# A minibinder against sigma-70, substitution by substitution

Our target is the RNA polymerase subunit sigma-70 from Actinomycetes, or possibly one domain of it: MDEVKDKASVTVIGDLVGSRRSLDRTAVHARFERAIEAINEEYAPPVPLRIGLGDEFQGIFASLGAAIGATLRLRMALLPDVDVRQGIGWGRVLVLSEEPRVEDGPGWWAARAAIETVEGYERKAPLRAVRTAYVAAEGEQGPEPALVNAALMSRDVVVTGLSERSMSVLDGLMRGRRQQDIADDLGISPSAVSQRVRSEGLGVVLAADELMRDL

Our starting design is a 66-residue minibinder: MQLFYFPPFDTLEEAKAYLRQMRELFDHFMRELARRGVSRDERDEYRRFFDRSTKRAERKIERDFS

Computed backbone of the complex, before any changes:
Amino acid sequence: MDEVKDKASVTVIGDLVGSRRSLDRTAVHARFERAIEAINEEYAPPVPLRIGLGDEFQGIFASLGAAIGATLRLRMALLPDVDVRQGIGWGRVLVLSEEPRVEDGPGWWAARAAIETVEGYERKAPLRAVRTAYVAAEGEQGPEPALVNAALMSRDVVVTGLSERSMSVLDGLMRGRRQQDIADDLGISPSAVSQRVRSEGLGVVLAADELMRDL
Amino acid sequence: MQLFYFPPFDTLEEAKAYLRQMRELFDHFMRELARRGVSRDERDEYRRFFDRSTKRAERKIERDFS
């Protein structure tokens, strides 16, 4: 029996959270579809994000760092109209056939457990701002869940508190855009961009994301 | 078809047909796991996940078509 060299898959399951009662559902769904398409185009996940029943979506990213960045970017693309809860799983996925595509495994179980963890946060007032969680499947040797989740919690709280304009600034920074170019696109001064970066913790969120990029 | 991916459905009949096909595909997957020597305990984990996933989908279908 030869050693298996397959690495764990980074799975994501997510769904919309929100005040849908007060929003135009057609417009929200269109925004959701466009946001998913944009993530798929930019991150090119090995298994593209697909929207399914009940506005749930799922896919597989090339790395944990990619999934961590993409889940933040997706949430910012949807706020404030609608929020999203997202679970990131780390674990193997067994592929038995390609046509039809038959796959299952601990990676998917971990992503489901992660999104269920986020659902649990909604029942705990101090944690309601946290919209992303990470679970590593037992025995799969993923990055330490406590450390990753601590980072995700801190990140999500900052993002929940941002204005739409500050979210746009952070998104531009995560895309590698210069502050001047961001300012031009938003129709505000470069000093207003710089002030937001400094005063709202955007630079720290970006730096933390860069530290996690190689995960 | 992924074993736990459920698309939006236009009709209840479509949803029921999809669930039936999903069960057949899952039964095939379980036979392959057994043939490959996957333990009963691990196979039980696959079955539990499938059962929960289909129940979740069934509740959503019921809401959409009831």

Let's look at the site. The binder's N-terminal loop lies along the target's strand at R50 to L53. Its first helix rests on target L96, V102 and D104, and its second crosses a target helix carrying W108, W109 and R112. Every structure and outcome here is computed by prediction, with no experimental confirmation. Substitutions always refer to the binder, and each step is compared with the running best.

## L3K+Y46L+F49M+R56Y

With L3K+Y46L+F49M+R56Y, the binder is predicted to bind far worse. Beforehand, its L3 touches target V102, Y46 and F49 both lie against target W109, and R56 against target R112. Afterward, the variant cannot be placed reliably. Losing two aromatic rings beside a tryptophan is a plausible cause, but we cannot single out one change.

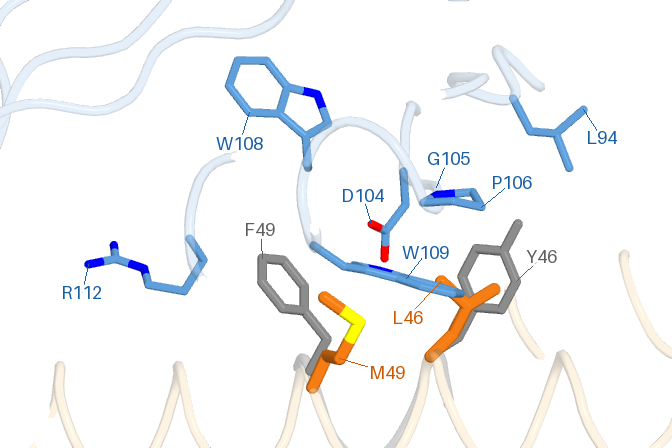
Y46L and F49M near target W108, W109 and R112, overlaid on the earlier pose, with old side chains gray, new ones orange and target residues blue. Dashes in these pictures mark polar contacts in a single prediction; the text goes by what most predictions agree on, which may be fewer bonds.

## S53E

S53E, in the second helix, comes out ahead in the prediction. The serine has no lasting contact, while the longer, negatively charged glutamate forms a salt bridge with target R112. That pairing seems to outweigh both the nearby negative charge of target E56 and the packing that binder F4 loses. We carry S53E forward as the running best.

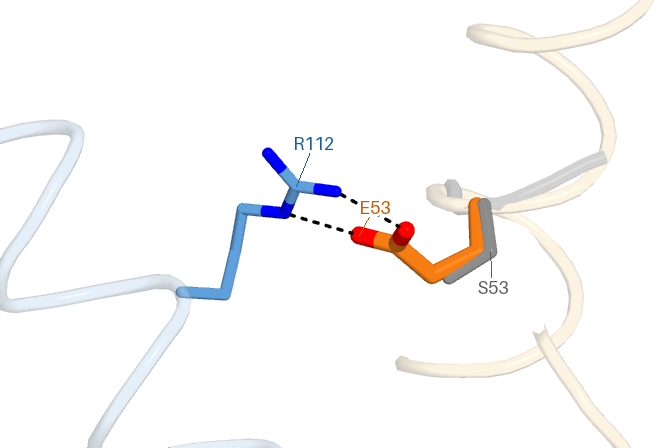
S53E beside target R112.

## F9L

F9L is expected to hurt a great deal. The phenylalanine in the binder's loop rests on target L53, and leucine fails to hold that contact. The binder shifts, and its Y5 loses a hydrogen bond to the backbone of target I51. Being hydrophobic is apparently not enough here: the ring's size and shape may keep the loop seated.

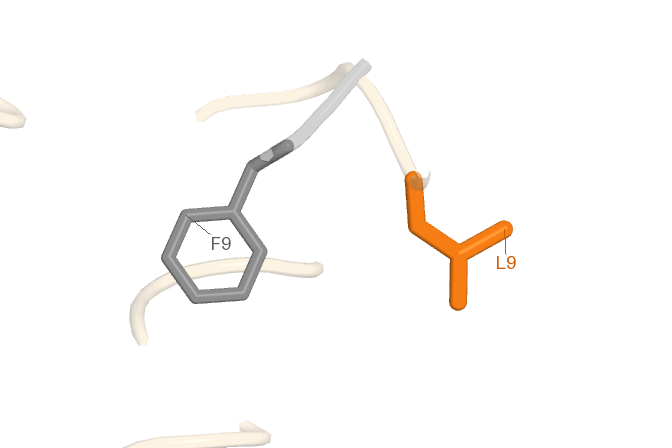
F9L, with the old binder overlaid on the new pose and no target residue near enough to draw.

## L3I

For L3I, the prediction is essentially unchanged. Both side chains sit against target V102, so this loop position seems to accept either branched hydrocarbon. We keep leucine.

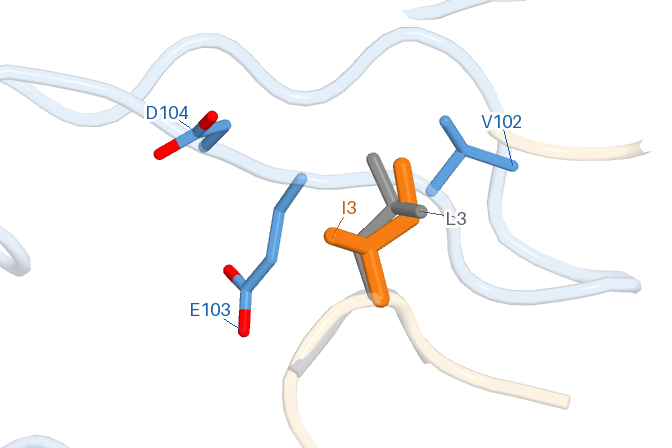
L3I near target V102, E103 and D104.

## F6D+F29Y+E45Q+R52V

F6D+F29Y+E45Q+R52V falls far behind in the prediction. Binder F6 normally packs against target L53 and shares a backbone hydrogen bond with it. Aspartate gives up both for a salt bridge with target R50, and the pose moves. In the first helix, Y29 keeps target L96 but loses L94, V102 and D104. Contacts at binder positions 45 and 52 change little, so I suspect the two phenylalanine replacements, though neither is isolated.

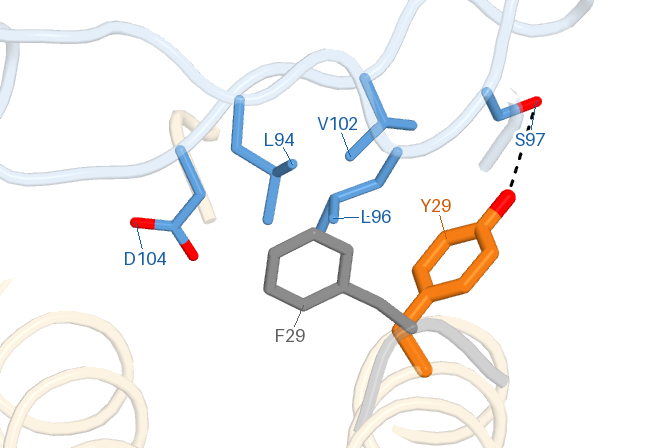
F29Y among target L94, L96, S97, V102 and D104.

## E32H+R36N+E45K+Y46F

The E32H+R36N+E45K+Y46F variant is predicted to bind worse. In the first helix, H32 and N36 leave the target, where E32 lay against L96 and R36 grazed L94 and L96. In the second, K45 and F46 both retain target W109, with F46 trading target G105 for L94. The first helix's reduced contact may be the cost.

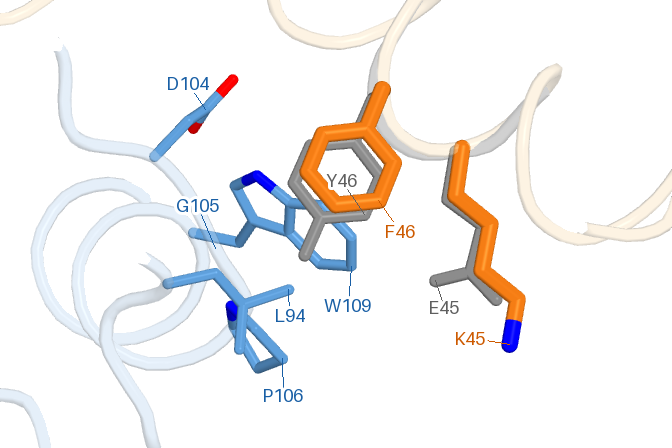
Y46F and E45K near target L94, D104 and W109.

## F6N

F6N on its own is expected to hurt. Asparagine still touches target L53 and adds G52, but the backbone hydrogen bond disappears. The binder shifts, and its Y5 again lets go of the backbone of target I51. As with aspartate, a small polar side chain seems unable to hold the loop in register.

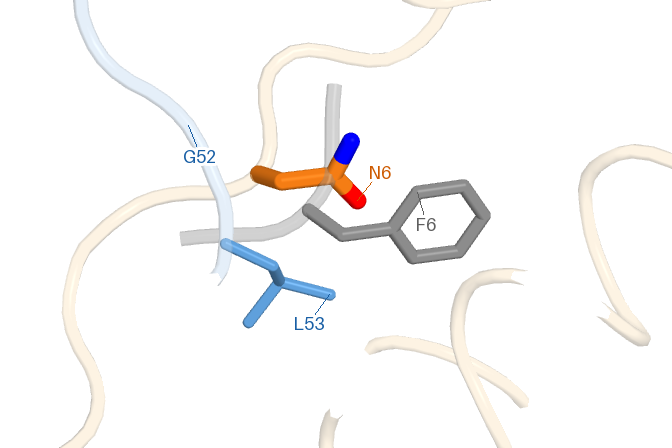
F6N beside target G52 and L53.

## Q2G

Q2G comes out behind in the prediction. Glutamine lies against target R101 and E103 and hydrogen-bonds to the latter, whereas glycine bonds to E103 backbone to backbone. Binder L3 picks up target I13, Q58 and W108, but binder L25 and F29 both lose target V102. In this setting, the loop's gains apparently fail to cover the losses.

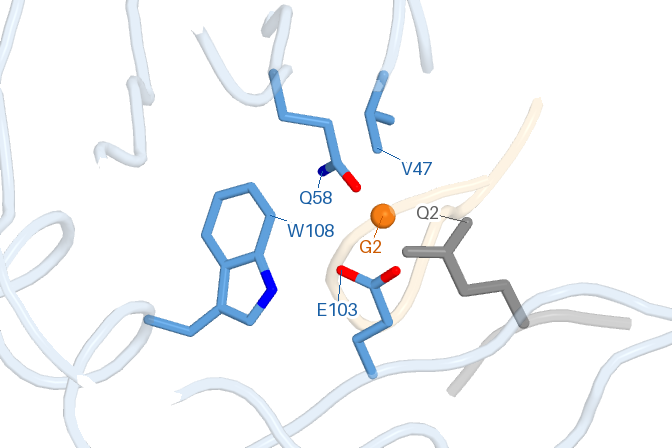
Q2G near target Q58, E103 and W108, with the old binder overlaid on the new pose.

## M1L+E32Q+E45Q+A57R

M1L+E32Q+E45Q+A57R is predicted to bind much worse. Binder position 1 remains marginal, Q45 stays on target W109, and Q32 loses target L96. Where alanine only brushed target L53, R57 packs against it and forms a salt bridge with target E56, but also brings positive charge close to target R112. That repulsion or the lost packing could contribute.

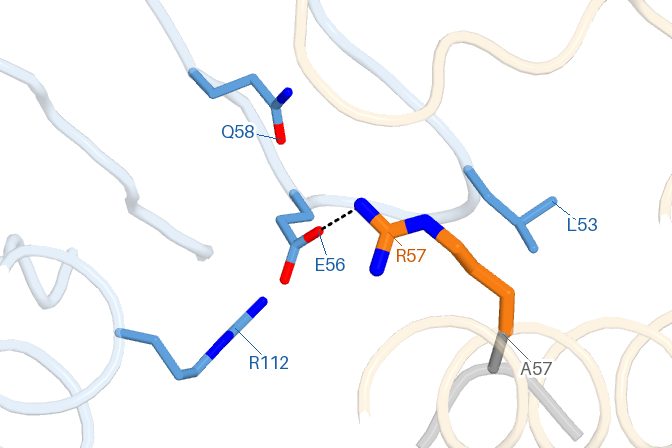
A57R among target L53, E56, Q58 and R112.

## E45R

E45R is expected to make no real difference. Arginine lies against target W109 just as glutamate does. Since reversing the charge changes so little, the contact probably comes from the side chain's hydrocarbon stretch. Glutamate stays.

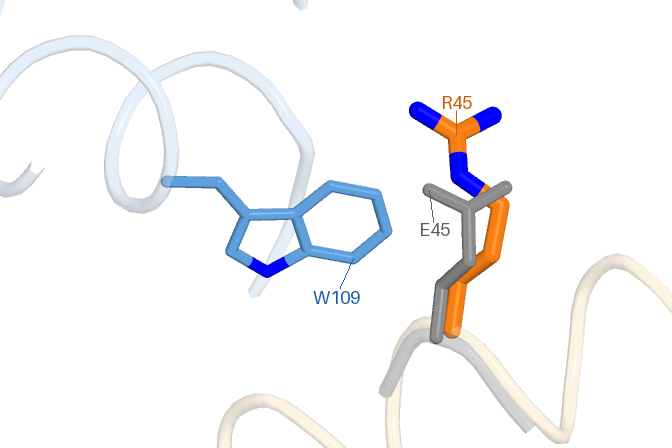
E45R beside target W109.

## Q2A+R36E+F49H+R56L

The prediction puts Q2A+R36E+F49H+R56L behind. Binder A2 loses the hydrogen bond to target E103, and E36 has no stable partner. H49 keeps target W109 but not W108 or R112, while L56 still touches R112, now without a like charge. The first helix also slips off target V102. We cannot divide the blame among these changes.

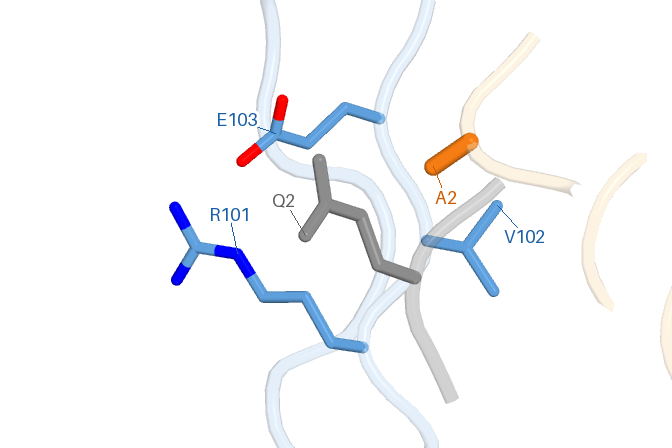
Q2A near target R101, V102 and E103, with the old binder overlaid on the new pose.

## M1G+Q2G+P8E+F49H

M1G+Q2G+P8E+F49H is predicted to bind better. Binder G1 makes a backbone hydrogen bond to target Q58, where methionine hardly reached the target, and G2 only skims R101 and E103. E8 trades proline's packing on target G52 for a hydrogen bond to the backbone of G54, despite the like charge of target D55. H49 again keeps only target W109, but binder F4 now packs against both W108 and W109, and binder L3 pairs with the backbone of target E103.

Notice that Q2G and F49H both appeared in losing variants, so context seems to matter. Perhaps the flexible terminus lets F4 take over packing that F49 gives up. All four substitutions join the running best, with none credited alone.

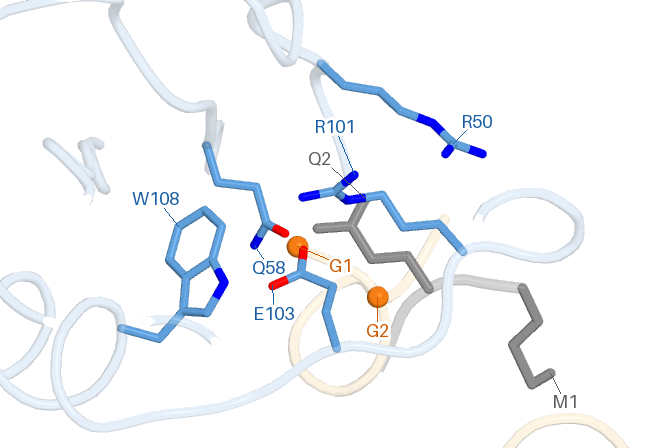
Q2G and M1G near target Q58, R101 and E103.

## F4I+Y5L+E8R+Y46H

F4I+Y5L+E8R+Y46H is expected to hurt. Binder I4 keeps target W108 but loses D104 and W109, and L5 loses target I51. R8 swaps the bond to target G54 for a salt bridge with D55, while H46 retains target W109 and hydrogen-bonds to D104. The new polar contacts apparently cannot replace the broad aromatic packing.

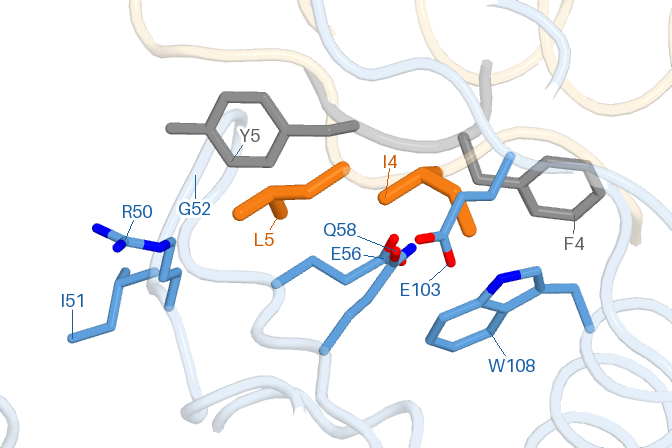
Y5L and F4I near target R50, I51, Q58 and W108.

## E8M

E8M leaves the design behind in the prediction. Methionine touches target G52 and removes the like charge beside D55, but its side chain cannot replace glutamate's hydrogen bond to the G54 backbone. That bond may be worth more than the repulsion costs, although binder F29 and E32 also lose contacts.

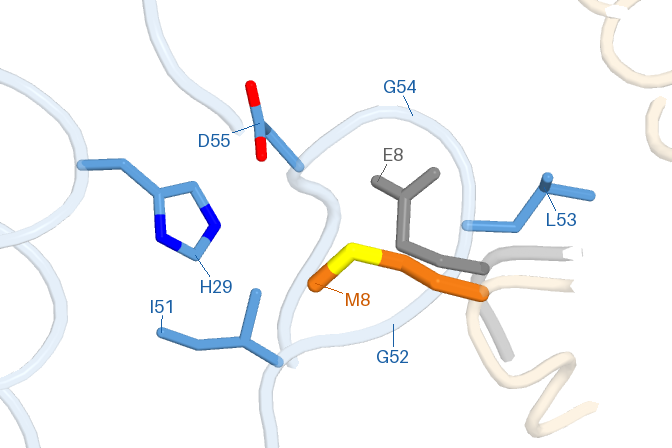
E8M near target G52, G54 and D55.

## R56H

With R56H, the binder is predicted to bind worse. In the running best, this second-helix arginine lies along target R112, despite their shared charge, and forms a salt bridge with target E116. Histidine offers just a hydrogen bond to target E56. It probably lacks the reach and charge for E116.

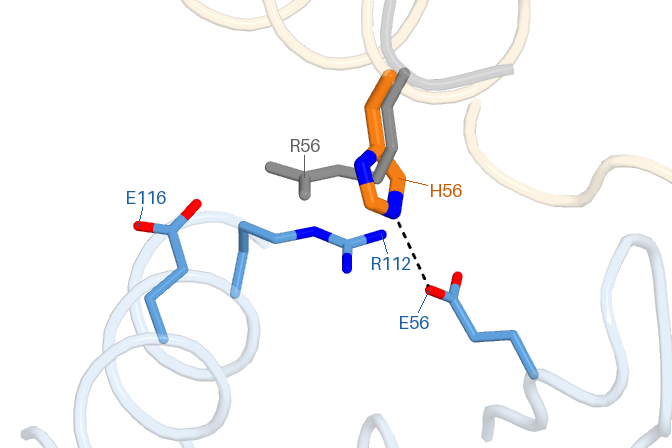
R56H among target E56, R112 and E116.

## Y5L+F6N+E8R+R56H

Y5L+F6N+E8R+R56H comes out behind in the prediction. Binder L5 leaves target R50 to G52, and N6 loses the backbone bond to target L53. R8 again exchanges target G54 for D55, and H56 hydrogen-bonds to target E56 and R112 but misses E116. The pose shifts and binder F4 loses target W109, consistent with a loop that has slipped its anchors.

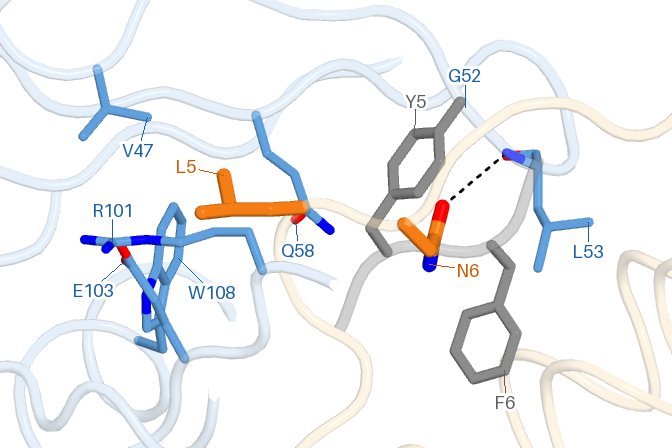
Y5L and F6N near target L53, Q58, E103 and W108.

## The resulting design

The overall best carries M1G+Q2G+P8E+F49H+S53E: GGLFYFPEFDTLEEAKAYLRQMRELFDHFMRELARRGVSRDERDEYRRHFDRETKRAERKIERDFS

It is predicted to bind far better than the start, with a confidently modelled interface.

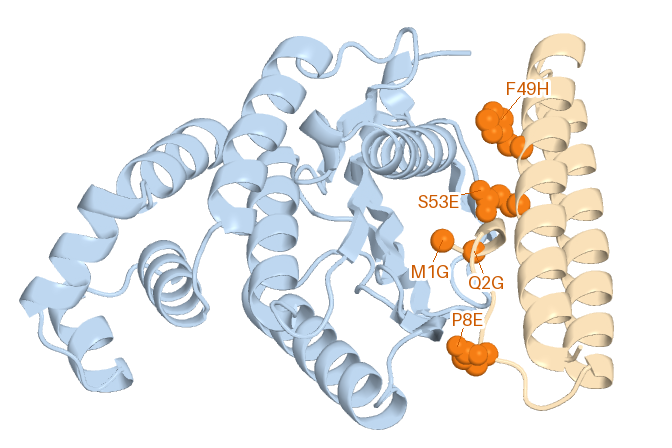
The final complex, with the target pale blue, the binder pale orange and side chains that differ from the start as orange spheres.

So what does this target want? The predictions favor a loop held by backbone hydrogen bonds and aromatic side chains. Binder F6 and F9 cover target L53 and have the clearest support from single substitutions. Binder Y5 follows the same strand, F4 and Y46 meet target W109, and F29 covers target L94 and L96, though these were only changed in groups.

Around that core, the predictions favor glutamate at binder position 53 for target R112, arginine at 56 for target E116, and glutamate at 8 for the backbone of target G54. The terminal glycines and H49 are supported only together with E8. Binder position 3 accepts leucine or isoleucine, and 45 a long side chain of either charge.

They argue against small polar residues at binder position 6, leucine at 9, methionine at 8 and histidine at 56, and against trading the loop's backbone bonds and aromatic packing for a new salt bridge.